Biochemist: The target is an antibiotic biosynthesis monooxygenase from Pseudorhodobacter: MVLTILAQIQAVPGKEDALIAEMHKLIAATRQEAGCLQYDMHRDNDKPGFFMFYENWETRDLWLDHMKAPHLAAYNAATKGWIESLTLNEMTRVG

The starting binder is an antibody Fv, numbered sequentially along each chain: VH: EVQLVESGGVLVKPGGSLKLSCAASGFEPGFSEESWVRQTPEKRLEWVATIWNKDGGPYYTDDVKGRFTVSRDNARNNLFLQMSHLRSEDTGIYYCSRFELVPWKEFWGRGTTLTVSS VL: DIQMTQSPTSLSVSVGETVTITCRISENREHFMAWYQQKEGKSPQLLVYAAYILADGVPSRFSGSGSGTQYSLKINSLQSEDFGNYYCQHEHGSRETFGGGTKVEIK

Predicted structure:
């Protein structure tokens, strides 16, 4: 069963460009992982510090492997203090 | 204040059953990995079981499959380890641990001691 | 199955010395490796994760390194509070493995 993940990120003001640069590194590495079907970053058109990852994974177990990937850990370390809030939702497509 | 508190460890005879509990308090809702890790009398650390928050997993070390069941009571934020067919090799201090991903934080309880002996 | 070997089993050292602890793992790929410190009578505490990233509040004299089949924890200029047990830990597929441990004690 394909798993959809929505990750909503509010950047600390003034850190938006630095955060995007690190997100591009994260995206490039994540798209090489087994089971990653889609991994796309979006920026809100009205709120310049708000971002959303839209992700689709072949299985939840492969997504859990991603949560312990070295490149995700490196991203979290590099962006420490740049994110005000993060929300993760695990979802199933119903339409 | 964030706390993990294990309970239920006692002396049990081989072949017996026991349920360990881990009460979590002070944690905010979020995505987390919760585990049982035991420490032998020889000070070795052995992973026992993992469950991701809600119904993720469970995962078990091979030695305990079919004998142990990890579960959660999400309403009370409690983690459990139901054990059966206990062996002397199961003797040790049982820790619960909680790993939160954003920000990266890890918490350990104080442990509860299980002794399996005649 | 993945095999993991931690060495040495024990070290007898003086304050100010440099200590290196090694964990070897059978599969040659990038691993999520962690290092833990456990002081007498306490639960384990995370020092390093993802091979090289220091956990919050860990002094900079600790460092992790390695890739592939070999990972190391280094303690530069060991302090008196650093005596205790150290464990490497690997995680993949939500399954965890701990190294056998290294006791670091005063000479």
């Amino acid at each position: 069963m394909v798993l959809t993940i929505l990750a909503q990120i509010q950047a600390v003001p003034g850190k938006e460009d630095a955060l995007i640069a690190e997100m591009h590194k994260l995206i490039a590495a994540t798209r090489q992982e087994a089971g990653c079907l889609q991994y796309d970053m979006h920026r809100d058109n009205d709120k310049p510090g708000f971002f959303m990852f839209y992700e689709n994974w072949e299985t939840r177990d492969l997504w859990l492997d991603h949560m312990k990937a070295p490149h995700l850990a490196a991203y979290n370390a590099a962006t420490k203090g740049w994110i005000e809030s993060l929300t993760l939702n695990e979802m199933t497509r119903v339409g | 204040e964030v706390q993990l508190v294990e309970s239920g460890g006692v002396l049990v005879k081989p072949g017996g059953s026991l349920k360990l509990s881990c009460a979590a308090s002070g944690f905010e809702p979020g995505f987390s990995e919760e585990s049982w890790v035991r420490q032998t009398p020889e000070k070795r650390l052995e992973w026992v079981a993992t469950i991701w928050n809600k119904d993720g997993g469970p995962y078990y070390t091979d030695d305990v499959k079919g004998r142990f069941t990890v579960s959660r009571d999400n309403a009370r934020n409690n983690l459990f380890l139901q054990m059966s067919h206990l062996r002397s090799e199961d003797t040790g201090i049982y820790y619960c641990s909680r790993f939160e991903l954003v920000p990266w934080k890890e918490f350990w309880g104080r442990g509860t001691t299980l002794t399996v002996s005649s | 199955d993945i095999q993991m070997t931690q060495s040495p089993t024990s070290l007898s050292v003086s304050v100010g010395e440099t200590v290196t602890i090694t964990c070897r793992i059978s599969e040659n790929r990038e691993h999520f490796m962690a290092w833990y410190q456990q002081k007498e009578g306490k639960s384990p505490q995370l020092l390093v994760y993802a091979a090289y990233i220091l956990a919050d509040g860990v002094p900079s004299r600790f460092s992790g390194s390695g890739s592939g089949t070999q990972y190391s924890l280094k303690i530069n200029s060991l302090q008196s509070e650093d005596f205790g047990n150290y464990y490497c830990q690997h995680e993949h597929g939500s399954r965890e493995t701990f190294g056998g441990g290294t006791k670091v004690e005063i000479k």

Where do they meet?

Structural biologist: Mainly along the target's helical stretch from R60 to A77, with nearby K80 and strand residues L86, L88 and E90. All structures and outcomes here are predictions, with no measured affinities behind them.

Biochemist: What does heavy-chain Y59->S do?

Structural biologist: It is predicted to bind more weakly. The CDR-H2 tyrosine hydrogen-bonds to target D61, whereas serine, probably too short, makes no lasting contact.

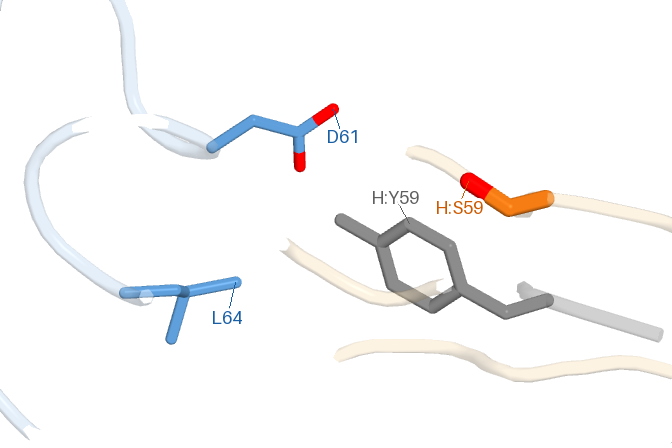
Heavy-chain Y59->S near target D61 and L64, with the old side chain gray, the new one orange and target residues blue. Here and below, any dashes link polar atoms that lie close in one sampled model; the text follows the consensus of the predictions, so the two can differ.

Biochemist: And light-chain S94->Y?

Structural biologist: The predicted effect is strongly negative. This CDR-L3 serine only grazes target L64 and D65, and the mutant has no reliable docked structure. A bulky ring may not fit there.

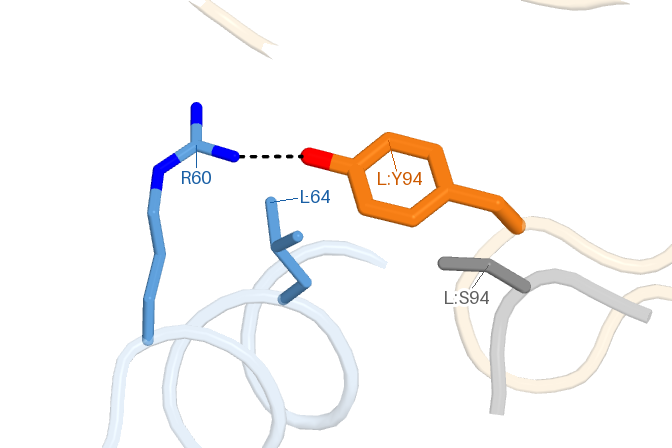
Light-chain S94->Y near target R60 and L64.

Biochemist: What about heavy-chain W52->N with F99->L?

Structural biologist: That scores far below the working design, still the starting sequence. W52 rests on target L64 and F99 on target K68. The mutant cannot be placed confidently, and losing either ring could be responsible.

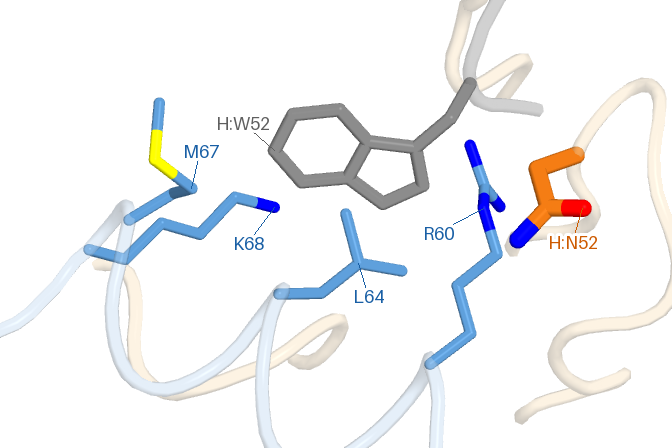
Heavy-chain W52->N near target R60, L64, M67 and K68.

Biochemist: Take heavy-chain E33->I and L101->T, plus light-chain F32->E and D56->M.

Structural biologist: Predicted binding is much weaker, with no dependable pose. The substitutions remove salt bridges from E33 to target K68 and D56 to target K80, and replace the residues packing on target M67 (L101) and K68 (F32). Their effects cannot be separated.

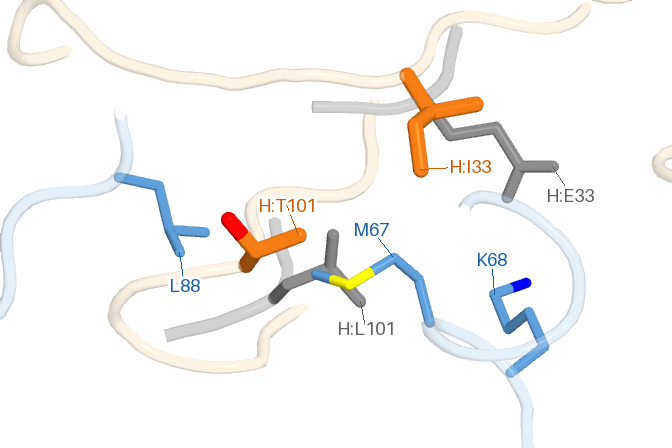
Heavy-chain L101->T and E33->I, overlaid on the earlier pose, near target M67, K68 and L88.

Biochemist: How about heavy-chain P29->L, F31->N, W52->N and W104->Y?

Structural biologist: This mutant scores far below the working design, and its placement is uncertain. P29 has no regular contact, but F31 covers target W63 and L88, W52 covers L64, and W104 lies against K68. Shrinking those side chains plausibly costs hydrophobic packing.

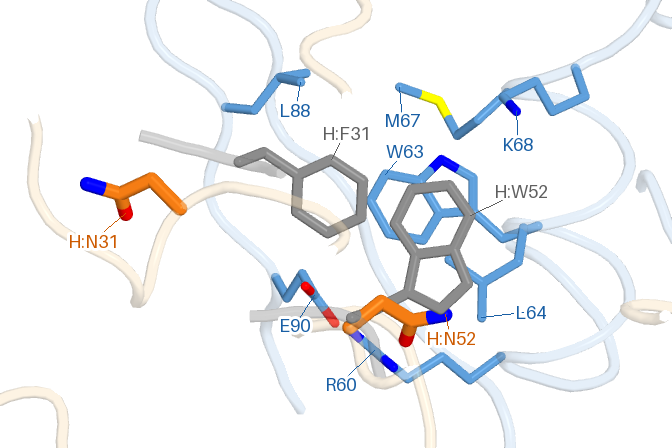
Heavy-chain F31->N and W52->N, overlaid on the earlier pose, near target R60, W63, L64, M67, K68, L88 and E90.

Biochemist: And heavy-chain W52->V, G56->E, F99->L and L101->V?

Structural biologist: The predicted effect is heavily negative, and no convincing complex emerges. The residues against target L64, K68 and M67 stay hydrophobic but shrink, so size may matter. The glutamate replacing G56, which skims target R60, could also contribute.

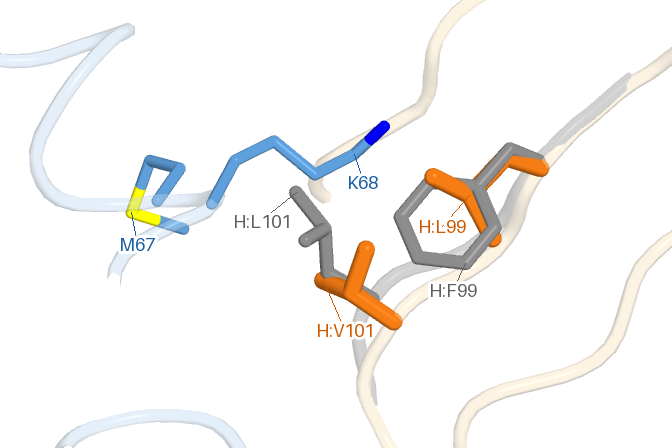
Heavy-chain L101->V and F99->L, overlaid on the earlier pose, near target M67 and K68.

Biochemist: What happens with light-chain F32->Y and S94->E?

Structural biologist: The pair is predicted to bind more weakly. In CDR-L1, tyrosine only brushes target K68 and P70, where phenylalanine packs against K68. E94 brings a negative charge near target D65, a likely repulsion. Either may outweigh the packing gained by heavy-chain W104 and light-chain I53.

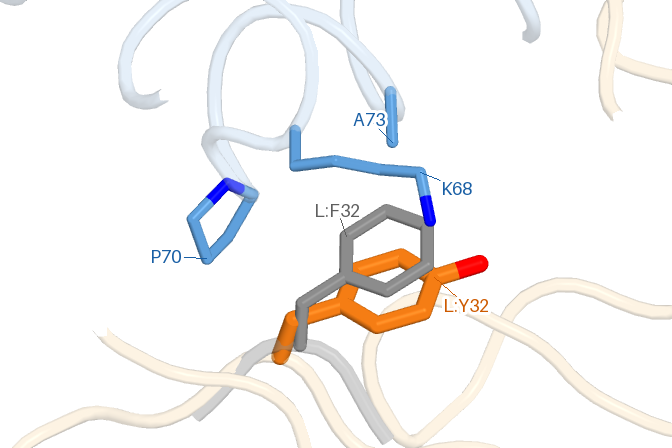
Light-chain F32->Y near target K68, P70 and A73.

Biochemist: And light-chain F32->V?

Structural biologist: It scores below the working design. Valine still meets target K68, and light-chain A50 gains packing on target P70, so the contacts offer no clear explanation.

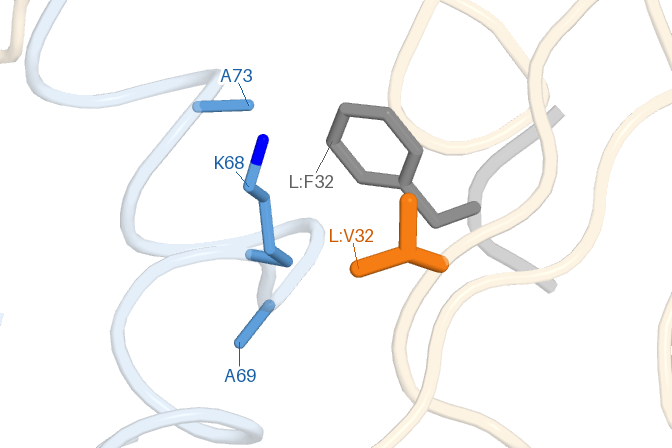
Light-chain F32->V near target K68, A69 and A73.

Biochemist: What about light-chain F32->R?

Structural biologist: It is predicted to bind more tightly and becomes the working design. Instead of packing on target K68, arginine lies against P70, hydrogen-bonds to the D65 backbone and forms a salt bridge with D65. Its length and charged tip seem to suit that spot. Heavy-chain W52 gains packing on target M67 and K68, and heavy-chain L101 a backbone hydrogen bond to target N76, although light-chain E91 loses its salt bridge to K68.

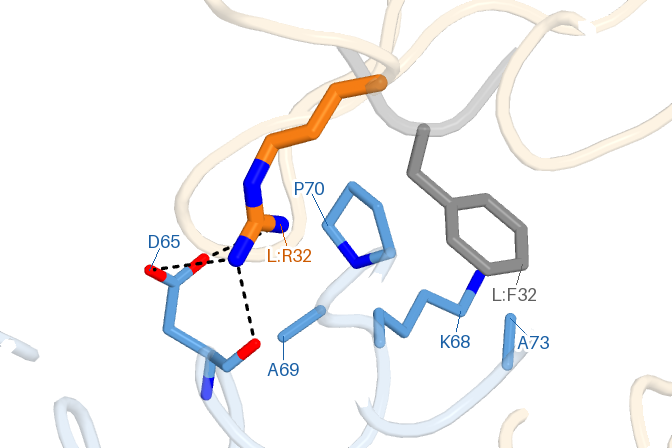
Light-chain F32->R near target D65, K68, A69, P70 and A73.

Biochemist: What does light-chain E30->L do?

Structural biologist: The predicted effect is strongly negative. Leucine packs on target P70, which glutamate hardly reaches, but light-chain H31 loses its own P70 contact. Light-chain R32 also loses its salt bridge to target D65, and heavy-chain W52 leaves target M67. Other contacts form, so the cause is uncertain.

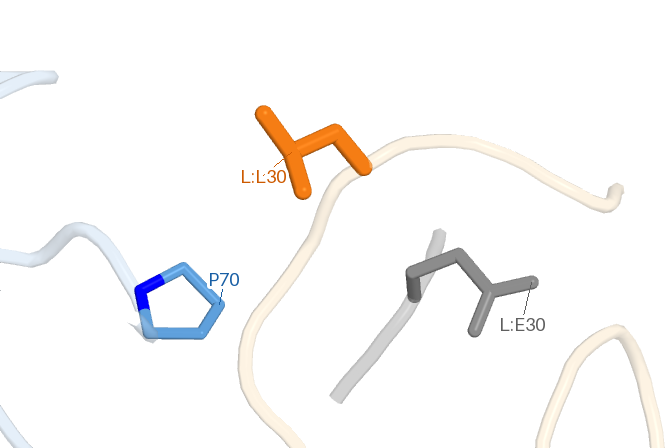
Light-chain E30->L near target P70, with the old binder overlaid on the new pose.

Biochemist: And light-chain A50->L with D56->N?

Structural biologist: They score far below the working design, with no trustworthy pose. In CDR-L2, A50 sits against target P70, where leucine may be too large, and neutral asparagine cannot keep the salt bridge to target K80. Neither substitution is isolated.

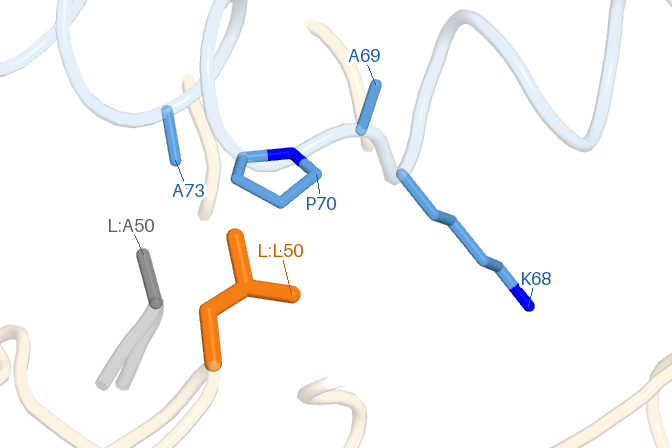
Light-chain A50->L near target K68, A69, P70 and A73.

Biochemist: Consider heavy-chain Y59->H and L101->Y with light-chain R32->Y and I53->F.

Structural biologist: Predicted binding is weaker. H59 keeps the hydrogen bond to target D61 but not the packing. Y101 spreads over target L64, M67 and K68 and loses the bond to N76, while heavy-chain W52 leaves M67 and K68. Y32 packs broadly and bonds to the target D65 backbone, without a salt bridge. F53 covers the same target alanines as isoleucine. More aromatic surface is evidently no guarantee.

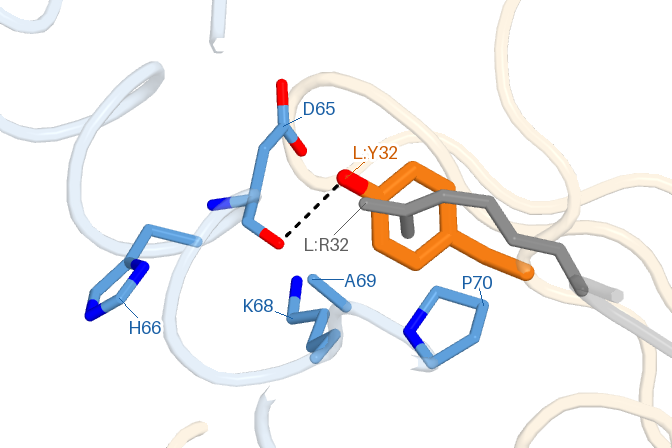
Light-chain R32->Y near target D65, H66, K68, A69 and P70.

Biochemist: How does light-chain E96->N fare?

Structural biologist: It scores below the working design. The CDR-L3 glutamate has only glancing contact with target K68, and asparagine has no persistent contact. A negative charge may help near that lysine even without a salt bridge.

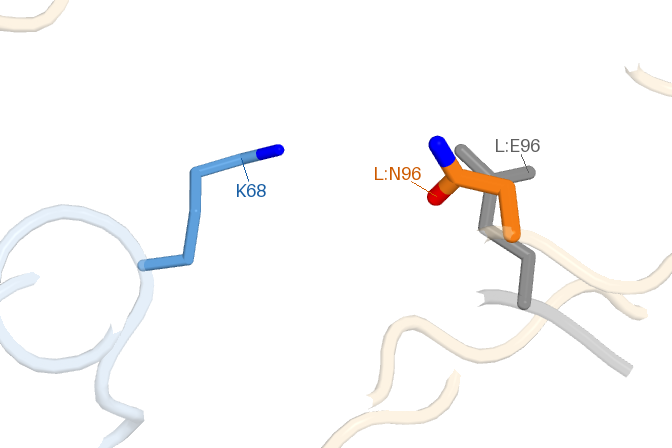
Light-chain E96->N near target K68.

Biochemist: What about heavy-chain K54->N, D55->R and F99->W with light-chain E30->L?

Structural biologist: The predicted effect is positive, and all four enter the working design. N54 gives up lysine's faint contacts with target R60 and E90. Position 55 goes from grazing R60 to packing on E90, a plausible partner for arginine. W99 keeps a ring against target K68, and L30 only skims target P70. Light-chain E91 regains its salt bridge to K68, while light-chain R32 loses its bridge to target D65. No substitution can be credited individually, and E30->L alone scores poorly, so it may be merely tolerated here.

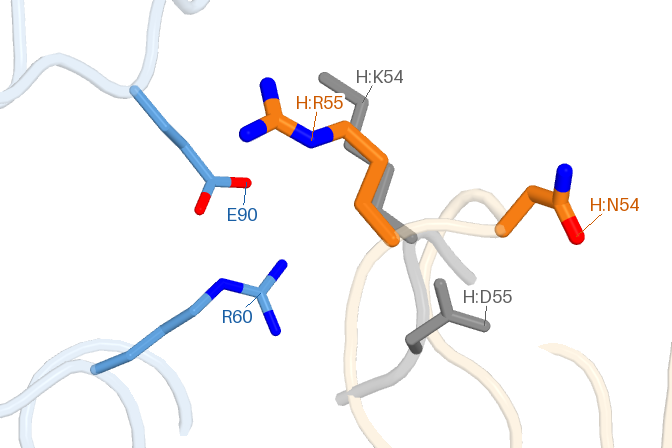
Heavy-chain D55->R and K54->N near target R60 and E90.

Biochemist: And heavy-chain W52->M?

Structural biologist: It is predicted to bind much more weakly. Tryptophan spans target L64 and K68, while methionine reaches only L64. The broad ring appears important, consistent with the earlier mutants carrying asparagine or valine here.

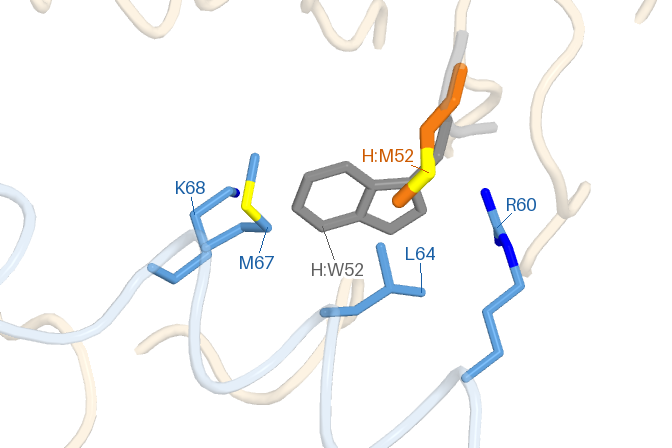
Heavy-chain W52->M near target R60, L64, M67 and K68.

Biochemist: What happens with heavy-chain E33->Y and G56->F?

Structural biologist: The mutant scores far below the working design and cannot be docked reliably. Tyrosine removes the salt bridge to target K68, and phenylalanine adds bulk where glycine just brushes target R60. Either could be the cause.

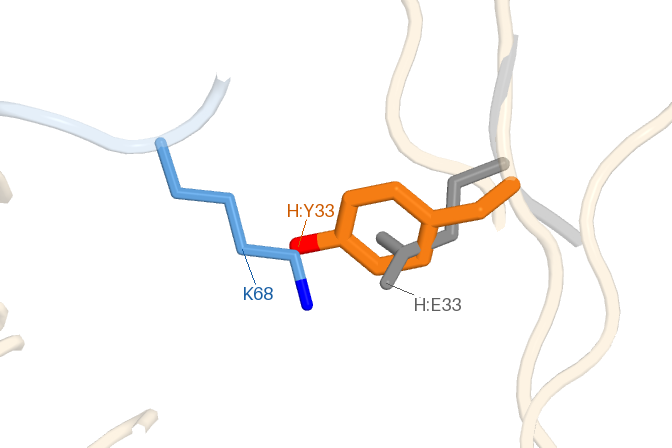
Heavy-chain E33->Y near target K68.

Biochemist: And heavy-chain G57->E with light-chain D56->H?

Structural biologist: This mutant is predicted to bind more tightly and becomes the working design. Position 57 has no stable target contact before or after, and H56 replaces the salt bridge to target K80 with a hydrogen bond. That bridge seems dispensable, but the contacts don't explain the gain.

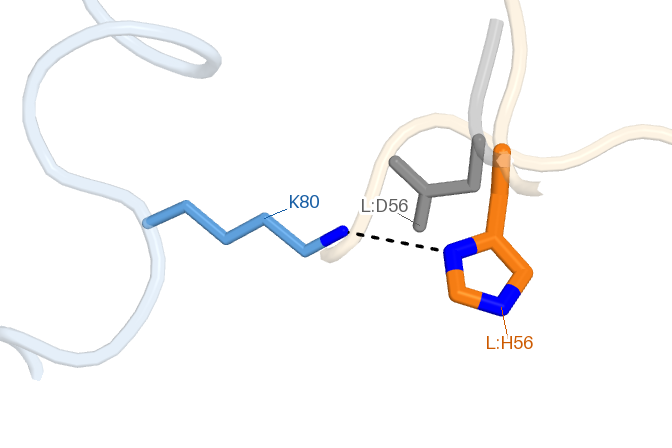
Light-chain D56->H near target K80.

Biochemist: What about heavy-chain P103->L with light-chain R32->K?

Structural biologist: The predicted effect is strongly negative. Lysine keeps the hydrogen bond to the target D65 backbone but loses the packing on P70. Position 103 makes no steady contact either way, yet removing proline may reshape CDR-H3: heavy-chain L101 loses its bond to target N76, while W104 gains packing on target L72 and N76. Either substitution may be responsible.

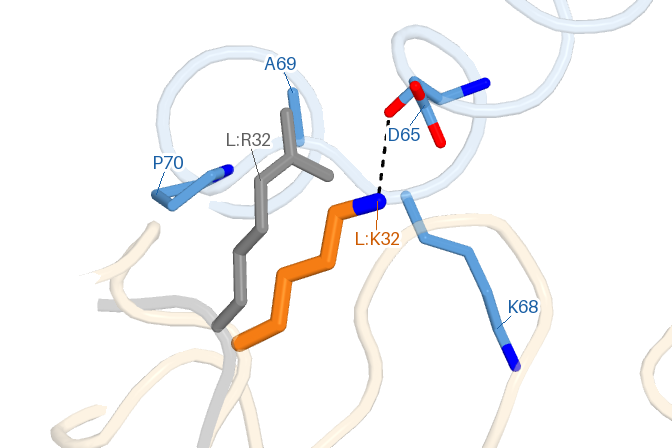
Light-chain R32->K near target D65, K68, A69 and P70.

Biochemist: Which design is best overall?

Structural biologist: The one carrying heavy-chain K54->N, D55->R, G57->E and F99->W with light-chain E30->L, F32->R and D56->H. It scores far above the start, with a confidently predicted interface: VH: EVQLVESGGVLVKPGGSLKLSCAASGFEPGFSEESWVRQTPEKRLEWVATIWNNRGEPYYTDDVKGRFTVSRDNARNNLFLQMSHLRSEDTGIYYCSRWELVPWKEFWGRGTTLTVSS VL: DIQMTQSPTSLSVSVGETVTITCRISENRLHRMAWYQQKEGKSPQLLVYAAYILAHGVPSRFSGSGSGTQYSLKINSLQSEDFGNYYCQHEHGSRETFGGGTKVEIK

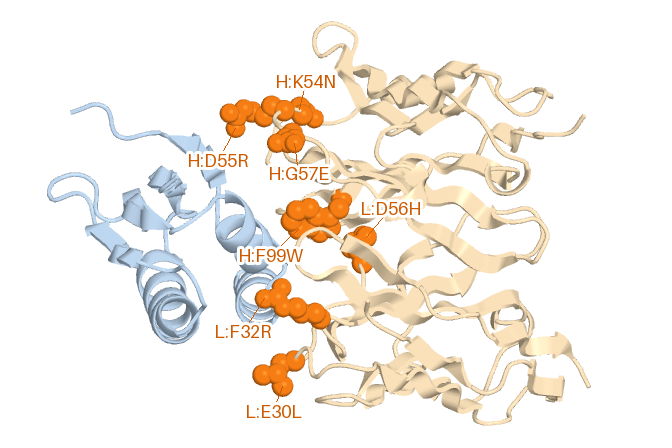
The final complex, with the target pale blue, the binder pale orange and side chains that differ from the start as orange spheres.

Biochemist: So what does this target want from a binder?

Structural biologist: The predictions favor surrounding target K68 with rings along its hydrocarbon stem and acids at its charged tip: heavy-chain W52, W99, W104 and E33, and light-chain E91, with E96 nearby. Hydrophobic heavy-chain F31 and L101 cover the target patch of W63, M67, L72 and L88, while light-chain Y49, A50 and I53 lie over target P70, A73 and A77.

Around these, they favor heavy-chain tyrosine 59 reaching target D61, and light-chain arginine 32 spanning the target D65 backbone and P70. Heavy-chain R55 forms a salt bridge with target E90, despite the like charge of nearby R60, and light-chain H56 bonds to target K80, though neither substitution is assessed alone.

The predictions disfavor replacing heavy-chain W52, shortening heavy-chain Y59, neutralizing light-chain E96 and putting a bulky ring at light-chain 94. Less certainly, since these come in combinations, they warn against an acid at light-chain 94, enlarging light-chain A50, and replacing heavy-chain E33, G56, L101 or P103.